# Mutations in a nanobody directed at a demethylmenaquinone methyltransferase

A loop tyrosine, lying just ahead of a glutamate-bearing helix, marked the site examined on the target, a demethylmenaquinone methyltransferase from Bacteroidota. The binder was a 125-residue nanobody. Binding was never measured; all structures and outcomes were computational predictions.

Target sequence: METKHEHPEDKRRSLYRMFTRVPSSYDLMNRLLTLGLDERWRKKAAKKCLAAGPSRVMDLCTGTGDMVMHLSRLSKNGKRELHALDFSPPMLNLARKKVAKKALIPIRFTEGDAASMPYETGYFDAITVGFAFRNLTYRNPHTPDHLSEILRIIRKDGRLVIVETAQPDNRLLKFLFRLYMKVFVARLGGWISGHRAAYRYLAYSAIHYYTPAEIKELLLQSGFSRVETYPLMGGIAAIYVAVK

Starting nanobody: QVQLVESGGGLVQPGGSLRLSCAASGFFFGIYSMNWVRQPPGKGLEWVSDIKLYDGSTTYADSVEGRFTIIRDNDKKMVYLQMTSLKTEDTAVYYCARGNMRNPRSRDPDYLSYEGQGTQVTVSS

Predicted starting complex, target first:
């Protein structure tokens, strides 16, 4: 026996348990861990999503709703239909509370599985994924189902806009990023929030996630017609814009 | 350049065992499901088995279930087909193929990606 294997359902259950146990301190910890850059990058991704004037927009794996709040705030005149989907009830509860205090236009929240989303083919003009794409794709046997469903619900010429961690090309920056994630984020995040496993997973997946070239190949092979990559902060993150 | 190189075929007697290998290169191996497909003499392609991306679940054609085992090694970028209790009707050229991300559940050999020459398995007395 050469390696341990994780069953597909075990991966899904592990992610579910992890994220249902990290509800109340999640936003604070993300701000501290990224020094606030995650919100700046989410806003940039939201602007790219909205640039073509989409009418129906969905934030996939919305978590506590940070991305969809940017979409709401940037949706002048109130004519845009906003949806947000996540599989975690505790995360959606936090997102609903956040929206109730701050959102300028209504957001329709749905509890659902990204592998079988309750939307008609071609329903959305655009979809965003903010720092959750690695959960859908990294060492996840359901990756083809996730991507097939995303492509199905986007209309022809519609856009998928992803912001996600990436691996920097600069070797010193790559080393410092990995050291920061390995030691500081995993230990401190677990200590403050009491959810060591969740932050250990987040650090590990970010360190070992696919390169931008691998993500581009994944998206193109899934059926998107073209993919543009926008590096952020020397490549420790990137925005991808994929067109159906 | 995408490559899939099949090897390990040969002549074997009925009831025998054989292990096929497929070496992958030039693409991001861990993001694809992998398949074995065979072509018996004078016949079309017949799907044999798949293994989901990154050590996922396996499925088998009814004709080989219980006798064949598909295995993948992501570190070495290898796919194997361990064949046991071989029968004369298992005689075929065996191909390794990448799964189609656009049709992830399709077992239709026409929707798979082939790059190699295949490896001949002959089961004969």
């Amino acid at each position: 026996m050469e390696t341990k294997h994780e069953h597909p359902e075990d991966k899904r259950r592990s992610l579910y348990r992890m994220f249902t146990r990290v509800p109340s301190s999640y936003d604070l910890m993300n701000r501290l861990l990224t020094l606030g850059l995650d919100e700046r990058w989410r806003k940039k991704a939201a602007k790219k999503c909205l640039a073509a004037g989409p009418s129906r927009v969905m934030d996939l794996c919305t978590g506590t709703g940070d991305m969809v709040m940017h979409l709401s705030r940037l949706s002048k005149n109130g004519k845009r239909e906003l949806h947000a989907l996540d599989f975690s009830p505790p995360m959606l509860n936090l997102a609903r509370k956040k929206v109730a205090k701050k959102a300028l236009i209504p957001i329709r929240f749905t509890e659902g599985d990204a592998a079988s989303m309750p939307y008609e083919t071609g329903y959305f003009d655009a979809i965003t994924v903010g720092f959750a794409f690695r959960n859908l794709t990294y060492r996840n046997p359901h990756t083809p189902d996730h991507l097939s469903e995303i492509l199905r619900i986007i209309r022809k010429d519609g856009r998928l806009v992803i912001v996600e961690t990436a691996q920097p090309d600069n070797r010193l920056l790559k080393f410092l990023f990995r050291l920061y994630m390995k030691v500081f984020v995993a230990r401190l995040g677990g200590w403050i929030s009491g959810h060591r496993a969740a932050y250990r997973y987040l650090a590990y997946s970010a360190i070992h996630y696919y390169t931008p070239a691998e993500i581009k190949e994944l998206l193109l092979q899934s059926g998107f017609s073209r993919v543009e990559t926008y590096p952020l902060m020397g490549g420790i993150a990137a925005i991808y814009v994929a067109v159906k | 350049q995408v490559q899939l190189v099949e090897s390990g075929g040969g002549l074997v007697q009925p009831g025998g065992s054989l292990r096929l290998s497929c070496a992958a290169s030039g693409f991001f191996f861990g993001i694809y499901s992998m398949n074995w497909v065979r072509q018996p003499p004078g016949k079309g392609l017949e799907w044999v088995s798949d293994i989901k991306l990154y050590d996922g679940s396996t499925t088998y054609a009814d004709s080989v279930e219980g006798r064949f085992t598909i295995i993948r090694d992501n570190d070495k970028k290898m796919v194997y087909l361990q064949m046991t209790s071989l029968k004369t009707e298992d005689t075929a050229v065996y191909y390794c193929a990448r799964g189609n991300m656009r049709n992830p559940r399709s077992r239709d050999p026409d929707y798979l990606s082939y790059e190699g020459q295949g490896t001949q398995v002959t089961v004969s007395s």

Residues were numbered sequentially along each chain, not by an antibody scheme. Each trial was made from the running best, initially the starting nanobody, and compared with it.

## Trial 1: serine 57 to arginine, arginine 105 to glycine

Binder Ser57 grazed target Pro8, and binder Arg105 formed a salt bridge with target Asp145. Following their mutation to arginine and glycine, predicted binding was essentially unaltered. In a shifted pose, Arg57 rested on Pro8, while Gly105 made no lasting contact. Either the salt bridge contributed little or the new packing offset its loss.

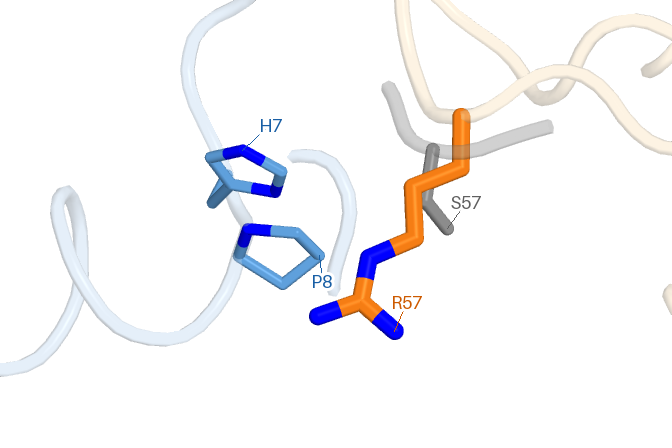
Serine 57 to arginine near target His7 and Pro8, with the old side chain gray, the new one orange and target residues blue. In every panel, a dashed line is a polar contact in that particular model; the description keeps to bonds found in a majority of the models.

## Trial 2: isoleucine 31 to valine

Binder Ile31 lay against target Tyr210 and Leu218. Shortening it to valine gave no appreciable change in modelled binding. The pose moved, but Val31 kept both partners, suggesting that the smaller branched side chain sufficed.

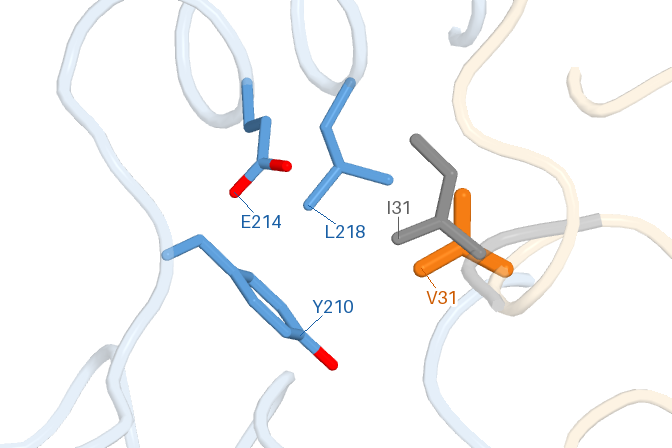
Isoleucine 31 to valine, with target Tyr210, Glu214 and Leu218.

## Trial 3: phenylalanine 28 to serine

Binder Phe28 covered Ala213, Glu214 and Glu217 on the target helix. The serine mutant looked like a step backward in predicted binding and could not be placed reliably. A ring can lie across the methylene groups of glutamates, which serine was probably too small to do.

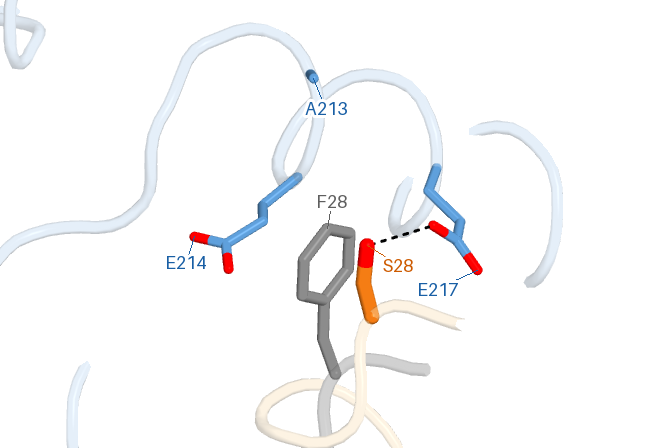
Phenylalanine 28 to serine, with target Ala213, Glu214 and Glu217.

## Trial 4: phenylalanine 28 to histidine, tyrosine 54 to glutamine

Binder Phe28 sat on the helix, and binder Tyr54 against target Arg139. Given histidine and glutamine instead, the nanobody was expected to bind about as well. His28 still covered target Glu214 and Glu217, while Gln54 hydrogen-bonded to target Tyr210 and the Arg139 backbone. The flat imidazole may have substituted for phenylalanine, although Gln54 could have masked a loss.

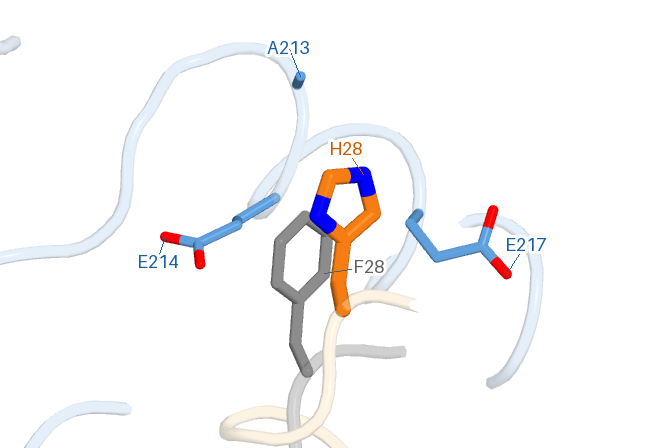
Phenylalanine 28 to histidine, with target Ala213, Glu214 and Glu217.

## Trial 5: phenylalanine 28 to threonine

Threonine replaced the binder ring that spanned target Ala213, Glu214 and Glu217. The predicted interaction suffered. No dependable pose emerged, but a short branched side chain presumably could not cover the same surface.

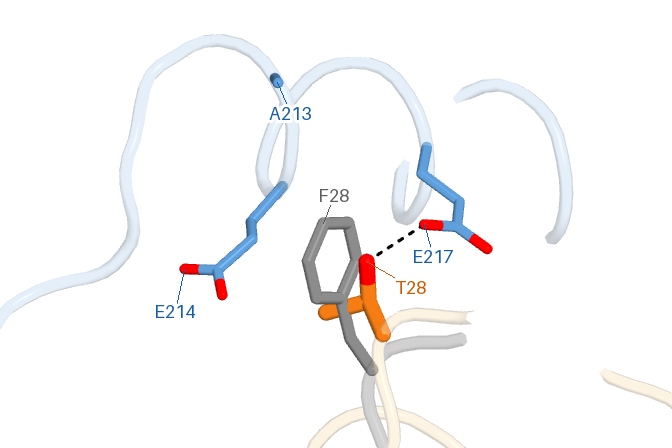
Phenylalanine 28 to threonine, with target Ala213, Glu214 and Glu217.

## Trial 6: phenylalanine 28 to asparagine, aspartate 55 to serine

The binder's helix-facing Phe28 was mutated together with its Asp55, which hydrogen-bonded to target His5. Computed affinity stood below that of the running best, still the starting nanobody. The pose was uncertain. Loss of the ring was a plausible cause, though the two mutations were not separated.

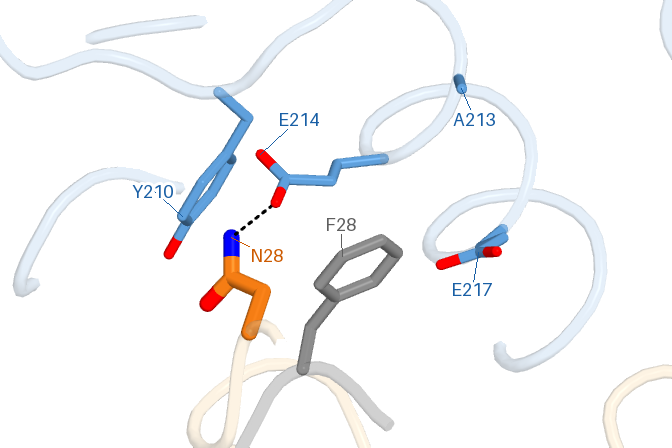
Phenylalanine 28 to asparagine, with target Tyr210, Ala213, Glu214 and Glu217.

## Trial 7: tyrosine 54 to phenylalanine, arginine 105 to tyrosine

Binder Tyr54 leaned on target Arg139, and binder Arg105 paired with target Asp145. Following the two mutations, predicted binding was enhanced, and this variant became the running best.

Phe54 contacted target Arg139 and Asn140, and Tyr105 hydrogen-bonded to Asp145. As the pose shifted, binder Phe28 traded target Ala213 for Tyr210, and binder Met101 left target Leu218. The less polar ring at position 54 may have fitted the target loop better while tyrosine preserved a polar link to the aspartate, but neither mutation could be credited alone.

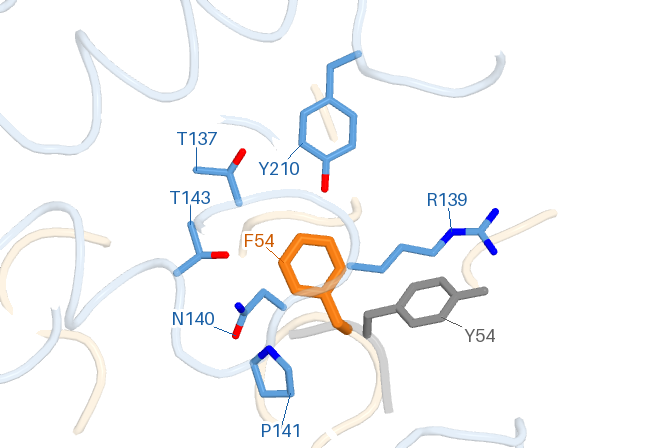
Tyrosine 54 to phenylalanine, with target Arg139, Asn140, Pro141 and their neighbors.

## Trial 8: phenylalanine 28 to serine

In the new running best, binder Phe28 touched target Tyr210 and Glu214, and its backbone hydrogen-bonded to target Glu217. Serine here gave a worse predicted binder. In an altered pose, Ser28 bonded to Glu217 through both backbone and side chain, while binder Phe54 lost target Asn140. The added hydrogen bond apparently did not repay the lost packing.

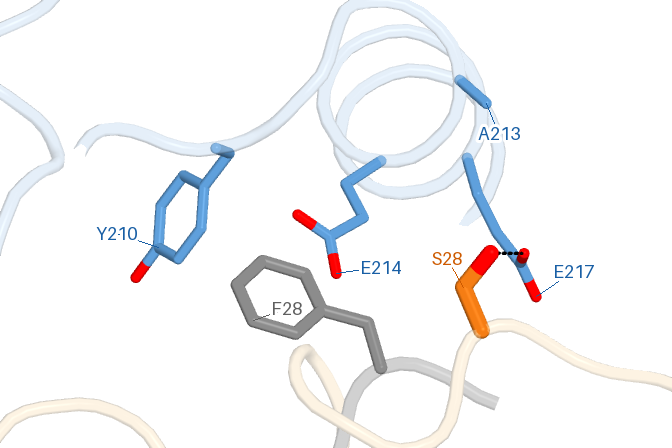
Phenylalanine 28 to serine, with target Tyr210, Ala213, Glu214 and Glu217.

## Trial 9: phenylalanine 27 to tyrosine, arginine 102 to asparagine

Binder Phe27 only brushed target Glu217, and binder Arg102 lay against target Gly223. The double mutant looked like a large step backward in the predictions and had no reliable pose. The sparse original contacts did not explain so large a loss.

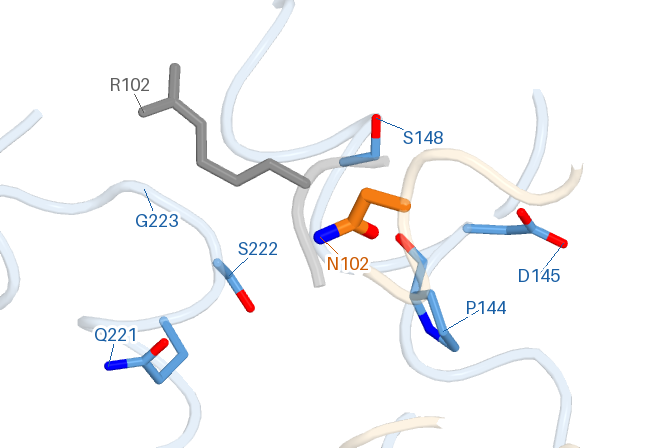
Arginine 102 to asparagine, overlaid on the earlier pose, with target Asp145, Gln221, Ser222 and Gly223.

## Trial 10: phenylalanine 28 to tyrosine, methionine 101 to valine

Binder Phe28 met target Tyr210 and Glu214, while binder Met101 stretched between target Pro144 and Gln221. Given tyrosine and valine, the nanobody was predicted to bind worse, and its placement was unclear. Valine may have lacked methionine's reach, although the new hydroxyl could also have interfered.

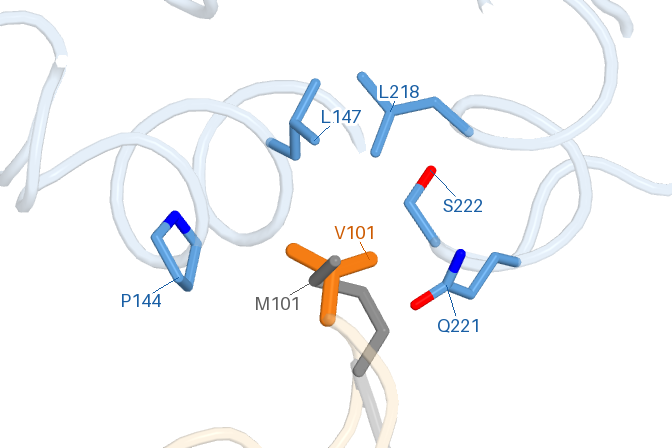
Methionine 101 to valine, with target Pro144, Leu218 and Gln221.

## Trial 11: arginine 98 to tyrosine, tyrosine 105 to arginine

Binder Arg98 scarcely reached target Glu217, and binder Tyr105 hydrogen-bonded to target Asp145. With both mutated, the modelled interaction suffered severely, leaving no trustworthy pose. Because arginine had been accommodated at position 105 earlier, suspicion fell more on position 98, where arginine may have supported the binder's long third loop.

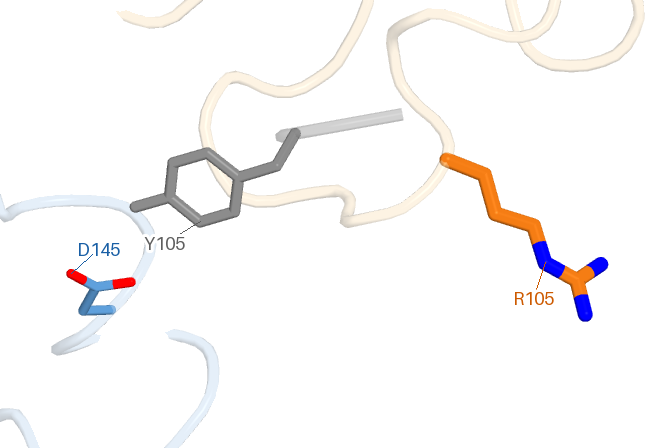
Tyrosine 105 to arginine, overlaid on the earlier pose, with target Asp145.

## Trial 12: phenylalanine 27 to leucine, arginine 102 to leucine

Leucine replaced both binder Phe27, at the fringe of target Glu217, and binder Arg102, beside target Gly223. Predicted affinity stood far below that of the running best, and contacts could not be assigned. Both polar and nonpolar replacements of this pair had now fared badly, perhaps because one or both residues shaped the binding loops.

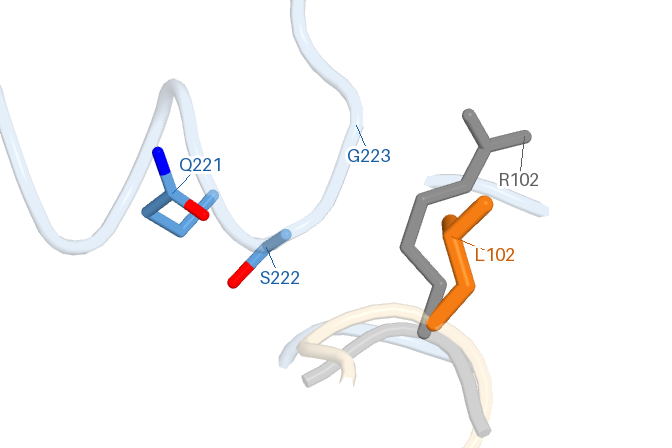
Arginine 102 to leucine, overlaid on the earlier pose, with target Gln221, Ser222 and Gly223.

## Trial 13: phenylalanine 28 to glycine, tyrosine 105 to alanine

Binder Phe28 rested on target Tyr210 and Glu214, and binder Tyr105 engaged target Asp145. Following both truncations, computed binding was greatly reduced, with no settled pose. Removing the rings probably weakened separate parts of the interface at once, and glycine may also have loosened its loop.

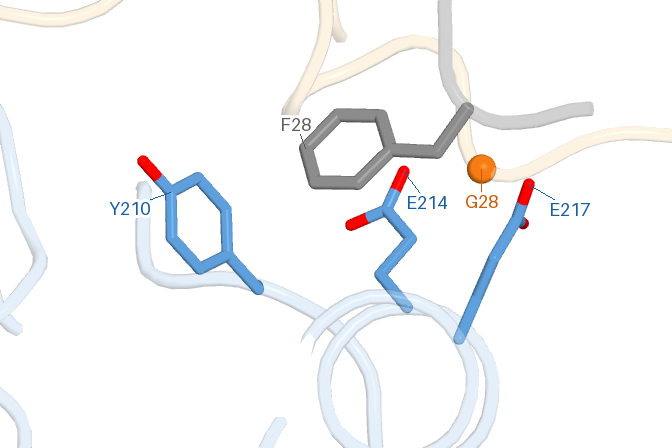
Phenylalanine 28 to glycine, with target Tyr210, Glu214 and Glu217.

## Trial 14: tyrosine 32 to proline, phenylalanine 54 to asparagine

Binder Tyr32 hydrogen-bonded to target Glu217 and lay on Gln221, while binder Phe54 contacted target Arg139 and Asn140. Proline and asparagine gave a far worse predicted binder, whose position was unresolved. Proline cannot donate a hydrogen bond and may have distorted the backbone, while asparagine offered less packing surface.

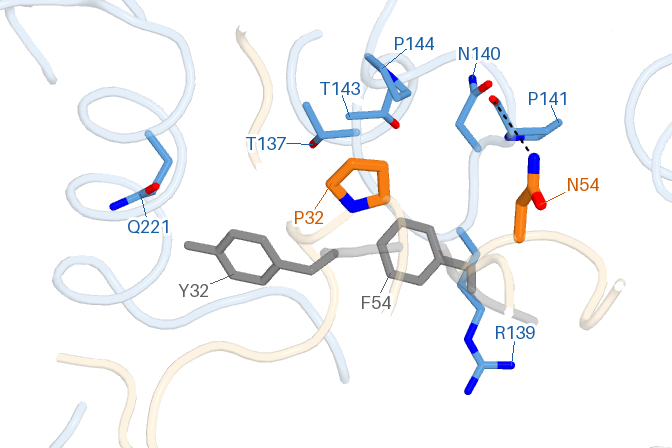
Phenylalanine 54 to asparagine and tyrosine 32 to proline, with target Arg139, Asn140, Pro144 and Gln221.

## Trial 15: leucine 53 to phenylalanine

Binder Leu53 touched target Pro144. The phenylalanine mutant looked like a large improvement in predicted binding and became the running best.

The pose shifted, with Phe53 settling against target Tyr210 and Leu218. Binder Ile31 gained packing on target Tyr210 and Glu214. Binder Phe28 moved from Tyr210 back to target Ala213 and lost its backbone bond to Glu217, and binder Phe54 lost its packing on target Arg139. The larger ring probably filled the hydrophobic patch between target loop and helix better than leucine could.

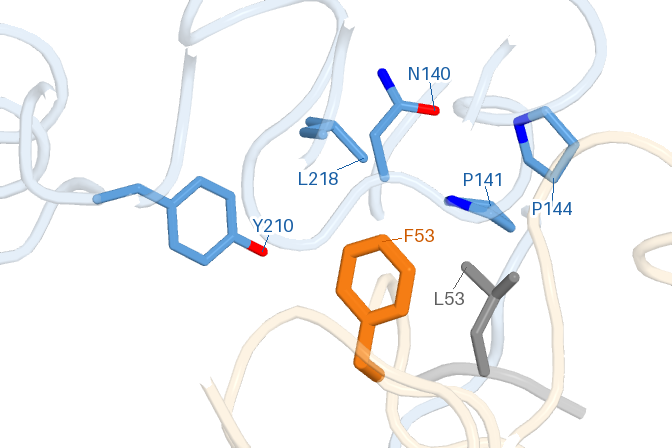
Leucine 53 to phenylalanine, with target Pro144, Tyr210 and Leu218.

## Trial 16: glycine 30 to arginine, isoleucine 31 to valine

Binder Gly30 made only glancing contact with target Tyr210, while binder Ile31 nestled among target Tyr210, Glu214, Glu217 and Leu218. Given arginine and valine, the nanobody was expected to bind better, and both mutations were kept.

Arg30 formed a salt bridge with Glu214, lay along Tyr210 and hydrogen-bonded to the backbone of target His208 and Tyr209. Val31 retained the isoleucine's contacts. Since valine alone had been neutral in trial 2, arginine was the likelier source of the gain, although that comparison used a different background.

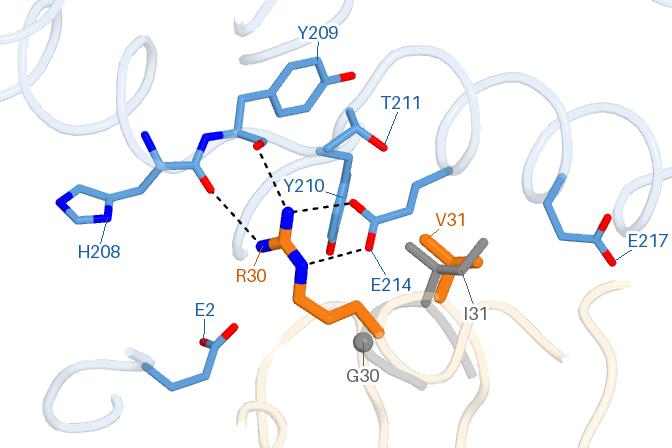
Isoleucine 31 to valine and glycine 30 to arginine, with target His208, Tyr209, Tyr210 and Glu214.

## The combined mutations and what the target favored

The overall best came from trial 16 and carried Arg30, Val31, Phe53, Phe54 and Tyr105. It was predicted to bind far better than the starting nanobody, through a confidently modelled interface.

Final nanobody: QVQLVESGGGLVQPGGSLRLSCAASGFFFRVYSMNWVRQPPGKGLEWVSDIKFFDGSTTYADSVEGRFTIIRDNDKKMVYLQMTSLKTEDTAVYYCARGNMRNPYSRDPDYLSYEGQGTQVTVSS

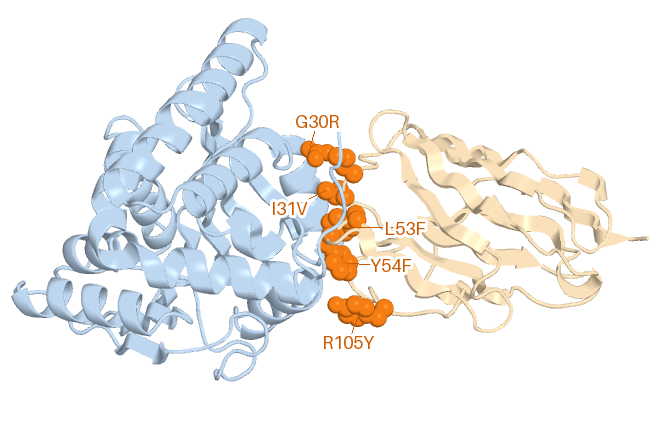
The final complex, with the target pale blue, the binder pale orange and side chains that differ from the start as orange spheres.

The predictions favored nonpolar packing on target Tyr210 and Leu218, supplied by phenylalanine at binder position 53 and valine or isoleucine at 31. Along the target's acidic helix, they favored a flat ring at binder position 28 and probably arginine at 30, with binder Tyr32 retained to bond with target Glu217. On the target stretch from Arg139 to Pro144, the best design used binder Phe54 and Tyr105 for packing and for hydrogen bonds to the target backbone, while the long binder Met101 reached across to the helix.

The clearest thing to avoid was a small side chain at binder position 28, even one that added a hydrogen bond. The predictions also argued for leaving binder Phe27, Tyr32, Arg98, Met101 and Arg102 in place, although each was changed only alongside another mutation.